The target, an Fe2OG dioxygenase domain-containing protein or one domain of it: MKRFLHYITTKFEDGRQSGGYKKLTLFYSKLLKADAYLLYYPEGSSIPPHIDNIESGKHYRLNIEIKRAEAGGIFYSEDTVFDIGRVVLFRPDINLHRVSRINKGSRLVLSFGKVV

The starting binder, a 72-residue minibinder: DIVEALDEDELRLLYRAVRKQFYKMMGSHFTPAEAERMLYIFKNYGSDFGDEDVQSLYLFYKFLKALEEELQ

Computed backbone of the complex, before any changes:
């Protein structure tokens, strides 16, 4: 059995945006201005259009889609630094972005952030 | 269990991405000597570290090693 992985996955918390997705913190440092999350989108969940404002600096977010929903769960952003399907680098601090509803299956995203 | 439900290809993708970013972060913030010493401490003396940043790095390291162990 994957005891540590099981233990870690029990630490998922509800996401800040309404929509039913969950977040697991893998790493967070205010000093390093960096983080790593797993974002889990069960069937029926979504993220409404939003911007994640910051007080200063530039927030870069790298999203890697580990598990794709069978239907829905599409990421949209006004602009991106690059987007090659499963891998997107963008600025959530200045771009309106959302995730459409998961219509079938579930979605898991590995997300890395850095403020520079 | 979300991570336990991943198939082998998904788990390998997760592992490769976590590994790449963990070592990139270590290289961006520490010298090779500092990183080597830190990893030695994590491997041999890991427990509840007092500093929240060190503890967070340790948990990130543990997650990476758990993935590695699962995939061999």
């Amino acid at each position: 059995m994957k005891r540590f992985l099981h233990y870690i996955t029990t630490k998922f918390e509800d996401g800040r945006q309404s929509g039913g997705y969950k977040k697991l913190t893998l790493f967070y440092s205010k000093l390093l201005k960096a983080d790593a999350y797993l974002l889990y989108y069960p069937e029926g969940s979504s993220i409404p259009p939003h911007i994640d404002n910051i007080e200063s600096g530039k927030h870069y977010r790298l999203n890697i889609e580990i598990k794709r929903a069978e239907a829905g769960g599409i990421f949209y952003s006004e602009d991106t630094v690059f987007d090659i399907g499963r891998v997107v680098l963008f600025r959530p601090d200045i771009n309106l972005h959302r995730v459409s509803r998961i219509n079938k299956g579930s979605r898991l995203v590995l997300s890395f952030g850095k403020v520079v | 269990d979300i991570v336990e439900a991943l198939d082998e290809d998904e788990l390998r993708l997760l592992y490769r991405a976590v590994r790449k970013q963990f070592y990139k972060m270590m290289g961006s913030h520490f010298t090779p000597a500092e990183a080597e010493r830190m990893l030695y401490i994590f491997k041999n003396y890991g427990s509840d570290f007092g500093d929240e940043d060190v503890q967070s790095l340790y948990l990130f390291y543990k997650f990476l090693k758990a993935l590695e162990e699962e995939l061999q």

The site was largely hydrophobic. It spanned a target helix carrying Phe4, Leu5 and Thr9, strands carrying Leu26, Phe27, Ile66, Leu108, Leu110 and Phe112, and a loop with Leu31 and Leu32. The binder covered it with its N-terminal loop and its first and third helices.

Every structure here, and every gain, loss or tie, was computed rather than measured. A script chose the substitutions and applied them to the current lead, initially the starting binder.

## Candidate 1

With Val3Asn, Leu6Trp and Leu11Glu, predicted binding was far worse than the current lead's. In the binder's N-terminal loop, Val3 had rested on target Thr9, and Leu6 on target Ile66, Lys67 and Leu108. Leu11, in the first helix, had no consistent contact. The candidate could not be placed reliably. Tryptophan may have been too bulky, but the effects could not be separated.

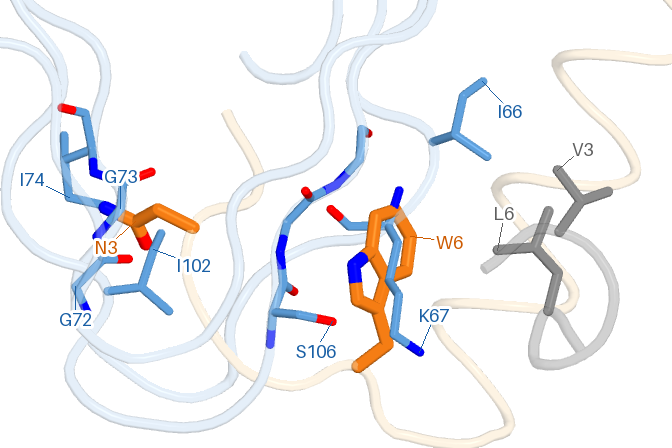
Leu6Trp and Val3Asn laid onto the earlier pose near target Ile66, Lys67 and Leu108, with old side chains gray, new ones orange and target residues blue. Here and below, any dashes link polar atoms that lie close in one sampled model; the text goes by what most predictions agree on, which may be fewer bonds.

## Candidate 2

For Leu13Val, Ala17Met and Val18Gln, the computed verdict was far worse. Along the binder's first helix, Leu13 had met target Ile66, Val18 had met target Leu110, and Ala17 had grazed target Ile64, Leu110 and Phe112. No dependable pose emerged. Reshaping this greasy face while adding a polar amide plausibly spoiled the fit.

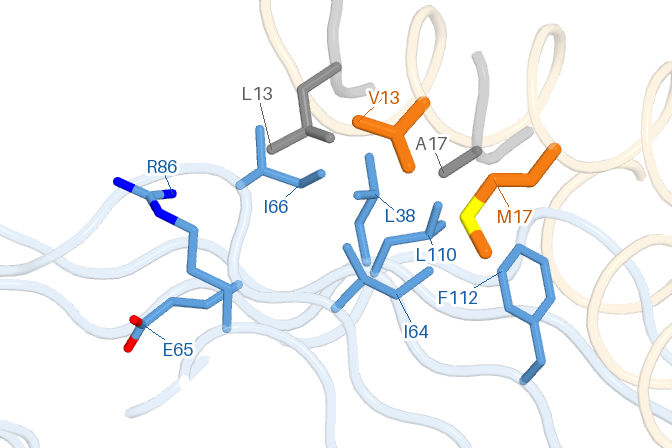
Leu13Val and Ala17Met laid onto the earlier pose beside target Ile64, Ile66, Leu110 and Phe112.

## Candidate 3

The Phe63Gln variant was predicted to be a much weaker binder than the current lead. From the binder's third helix, Phe63 had nestled among target Leu5, Ile8 and Leu26. Glutamine alone was enough to leave the pose uncertain. The ring was probably an anchor, filling a hydrophobic patch that offered an amide few hydrogen-bond partners.

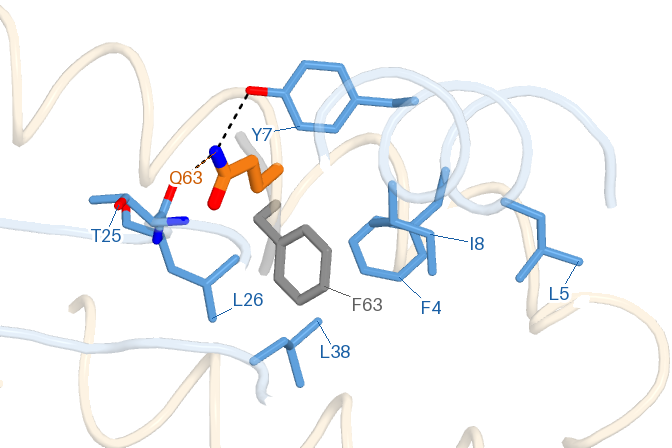
Phe63Gln among target Leu5, Ile8 and Leu26.

## Candidate 4

Together, Asp1Ser, Ile2Trp and Lys62Trp underperformed the current lead in the prediction. At the binder's N-terminus, serine gave up Asp1's hydrogen bonds to target His6 and Thr9. Trp2 kept isoleucine's contacts with target Phe12, Tyr40 and Leu108 and added Leu38, while Trp62 in the third helix stayed on target Phe4. Binder Val3 and Leu67 slipped off the target helix. The extra aromatic surface apparently did not make up for these losses.

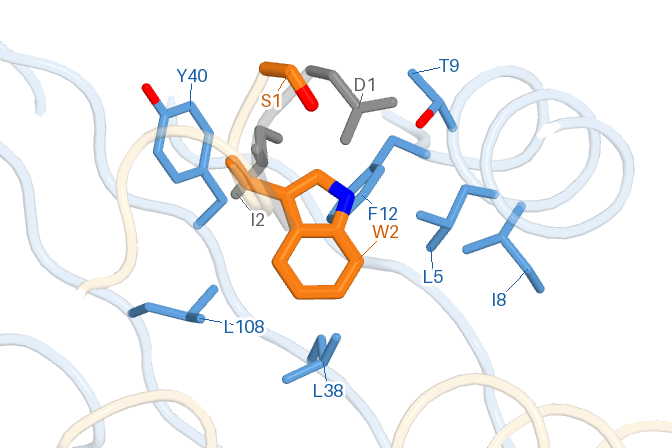
Ile2Trp and Asp1Ser near target Thr9, Phe12, Leu38 and Tyr40.

## Candidate 5

After Ile2Met, Leu6Ile and Glu10Tyr, modelled binding fell far below the current lead's. Binder Met2 traded target Leu108 for Thr9, and Ile6 left target Ile66 and Lys67 while picking up Leu5. In the first helix, Tyr10 still touched Ile66 and Lys67 but could not keep glutamate's salt bridge to the lysine. Binder Asp1 also lost its hydrogen bonds, suggesting that the N-terminal loop had settled less favorably.

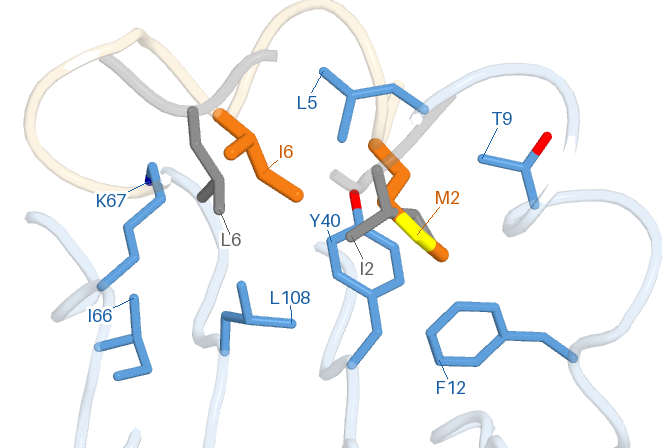
Ile2Met and Leu6Ile near target Thr9, Ile66, Lys67 and Leu108.

## Candidate 6

For Val18Ala, the computed call was no real difference. Valine in the binder's first helix had leaned on target Leu110, whereas alanine only brushed Leu110 and Phe112. Binder Ser28 replaced His29 against target Leu32, and the salt bridge from binder Glu10 to target Lys67 disappeared. Neither the valine's bulk nor that bridge seemed essential. The current lead stayed.

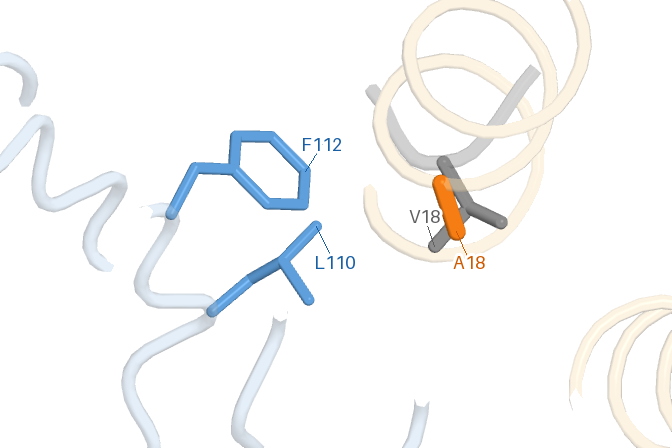
Val18Ala beside target Leu110 and Phe112.

## Candidate 7

The His29Tyr variant came out as the stronger predicted binder. Histidine in the binder's first helix had touched only target Leu32. Tyrosine reached Leu31 too, and binder Ser28 joined it on Leu32. A larger, less polar ring probably covered these leucines better, outweighing the lost contacts of binder Asp1 with target His6 and binder Leu67 with target Leu5. This became the current lead, and Tyr29 was carried forward.

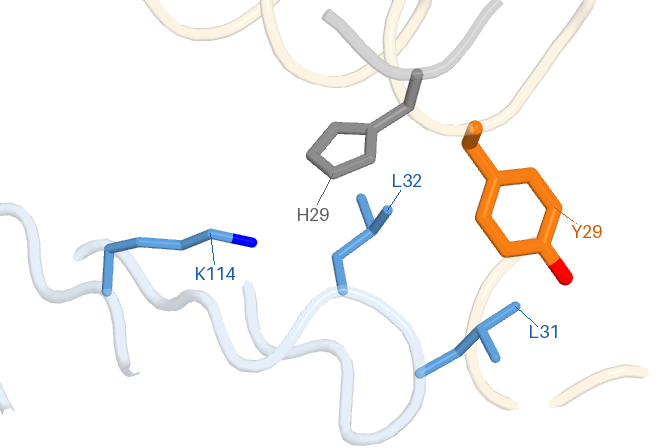
His29Tyr beside target Leu31 and Leu32.

## Candidate 8

The set Asp1Ser, Leu59Phe and Phe60Thr trailed the current lead by a wide predicted margin. Binder Ser1 lost the hydrogen bond to target Thr9. In the third helix, Phe59 pressed on target Leu26, which leucine had only skimmed. Thr60 hydrogen-bonded to Leu26's backbone but gave up the ring's packing against target Leu26, Phe27 and Ala36. That lost cover was a likely cost, though it was not tested alone.

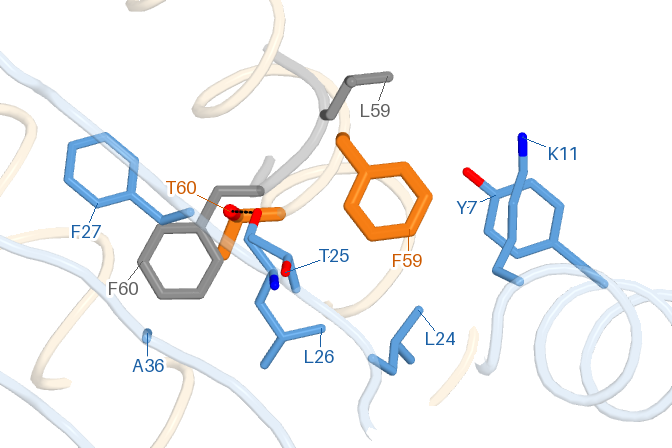
Leu59Phe and Phe60Thr near target Leu26, Phe27 and Ala36.

## Candidate 9

Binding after Ala5Val, Leu14Val and Leu57Gly was predicted to be far worse than the current lead's. Binder Ala5, in the loop, had scarcely reached target Lys67. Leu14 in the first helix had lain on target Ile66 and Leu110, and Leu57 in the third on target Phe27. No trustworthy pose was found. Trimming both leucines may have left gaps, and glycine also tends to destabilize helices.

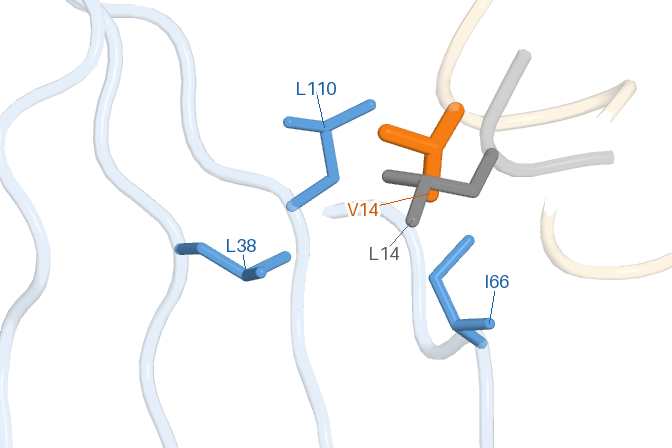
Leu14Val near target Leu38, Ile66 and Leu110.

## Candidate 10

Tyr29Phe was judged about even with the current lead in the calculations. Without its hydroxyl, the binder's ring kept target Leu32 and exchanged Leu31 for Phe27. Binder Asp53 and Phe60 lost packing on target Ser29 and Ala36, respectively. The tie suggested that the hydrophobic ring supplied most of tyrosine's advantage over histidine. Tyr29 was retained.

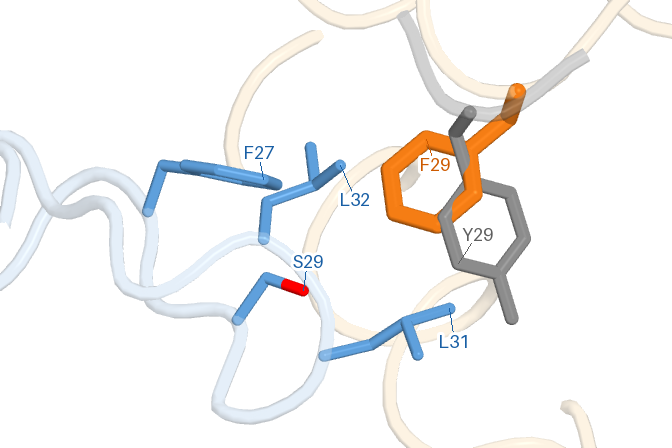
Tyr29Phe near target Phe27, Leu31 and Leu32.

## Candidate 11

The Glu10Val variant was expected to bind much more weakly than the current lead. Glutamate in the binder's first helix had lain along target Ile66 and Lys67, but valine touched only Lys67. Binder Asp1 left target Thr9 and Ile2 left target Leu108, both forming backbone hydrogen bonds with target Tyr40. The current lead already lacked the salt bridge, so glutamate's shape, and perhaps its charge, may have helped keep the loop seated.

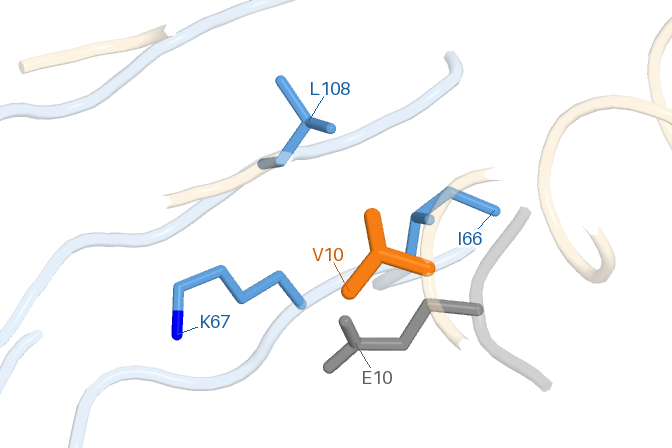
Glu10Val beside target Ile66, Lys67 and Leu108.

## Candidate 12

Gln21Val fell short of the current lead in the prediction. Both side chains touched target Phe112 from the binder's first helix. Further along, binder Tyr29 shifted from target Leu31 toward Phe27 and Ser29, and binder Phe60 lost target Ala36. These contacts did not clearly explain the decline, though valine's poorer helix propensity may have contributed.

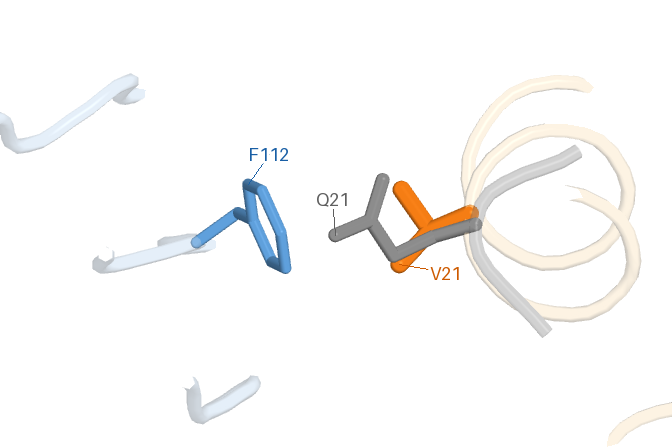
Gln21Val beside target Phe112.

## Candidate 13

With Leu13Val, Leu57Tyr and Glu70Leu, computed binding was far poorer than the current lead's. Binder Leu13 had sat firmly on target Ile64 and Ile66, which the shorter valine hardly reached. In the third helix, Tyr57 kept target Phe27 and added Leu32, displacing binder Ser28's contact there, while Leu70 gained target Leu5. Thinner packing at position 13 was a plausible cause, but it was never isolated.

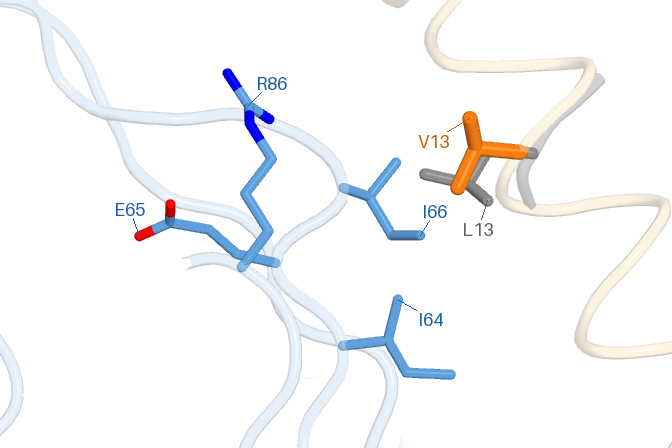
Leu13Val beside target Ile64 and Ile66.

## Candidate 14

For Glu70Ala, the modelled result was essentially a tie. Near the end of the binder's third helix, glutamate had only grazed target Lys2, and alanine only grazed target Leu5. Binder Phe63 added a contact with target Leu38. This peripheral position seemed to contribute little, and the current lead kept Glu70.

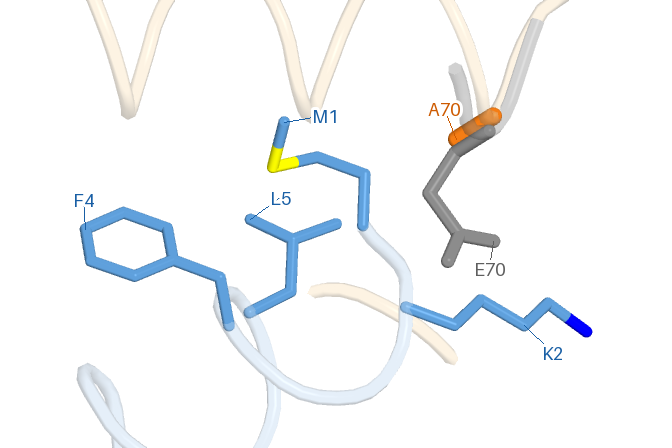
Glu70Ala near target Lys2 and Leu5.

## Candidate 15

The variant carrying Glu10Lys, Phe60Met and Leu67Arg was by far the weaker binder in the prediction. Binder Glu10 had lain against target Ile66 and Lys67, and Phe60 against target Leu26, Phe27 and Ala36. Leu67 had no lasting contact. The new pose was too uncertain to interpret. Placing lysine beside a target lysine and removing a well-packed ring could each have hurt.

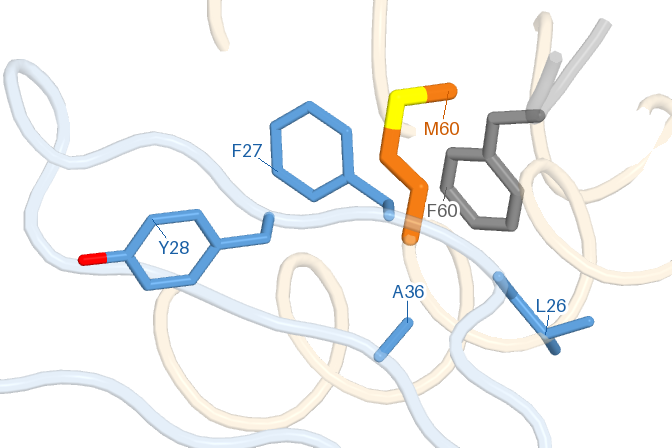
Phe60Met laid onto the earlier pose near target Leu26, Phe27 and Ala36.

## Candidate 16

Together, Glu4Asp, Asp53Glu and Leu67Val outperformed the current lead in the prediction. In the binder's third helix, Glu53 kept aspartate's hydrogen bond to target Ser29, added packing on Leu31, and hydrogen-bonded to the backbone of Lys30 and Leu31. Binder Asp4 and Val67 only brushed target His6 and Leu5, respectively. Binder Tyr29 gained target Phe27 and a hydrogen bond to Ser29. Glutamate's extra reach offered a plausible explanation, although no substitution was tested separately. All three were kept.

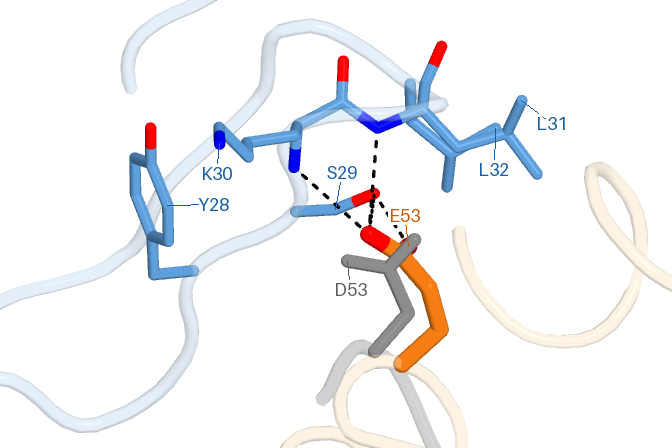
Asp53Glu beside target Ser29, Lys30 and Leu31.

## What this target wants

The best design overall was candidate 16, carrying Glu4Asp, His29Tyr, Asp53Glu and Leu67Val. It had a confidently modelled interface and far better predicted binding than the starting binder.

Its sequence: DIVDALDEDELRLLYRAVRKQFYKMMGSYFTPAEAERMLYIFKNYGSDFGDEEVQSLYLFYKFLKAVEEELQ

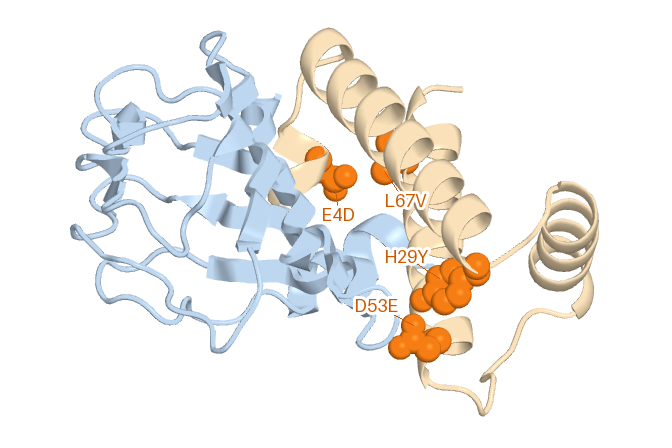
The final complex, with the target pale blue, the binder pale orange and side chains that differ from the start as orange spheres.

The predictions favored a broad hydrophobic face with well-fitted side chains. The clearest case was binder Phe63, against target Leu5, Ile8 and Leu26. They also supported keeping Phe60 over target Leu26 and Phe27, and Ile2, Leu6, Leu13, Leu14 and Leu57 along the strands, although these were changed only in combinations.

Around the target's Ser29 to Leu32 stretch, the predictions favored tyrosine or phenylalanine at binder position 29 and, less certainly, a glutamate at 53 long enough to reach the backbone. They preferred Glu10 beside target Ile66 and Lys67, and Gln21 on target Phe112, to valine at either place. Binder positions 18 and 70 each tolerated alanine.

The predictions argued against putting polar residues in place of the packed rings, shortening the interface leucines, and unseating the binder's N-terminal loop. New contacts elsewhere did not make up for such changes.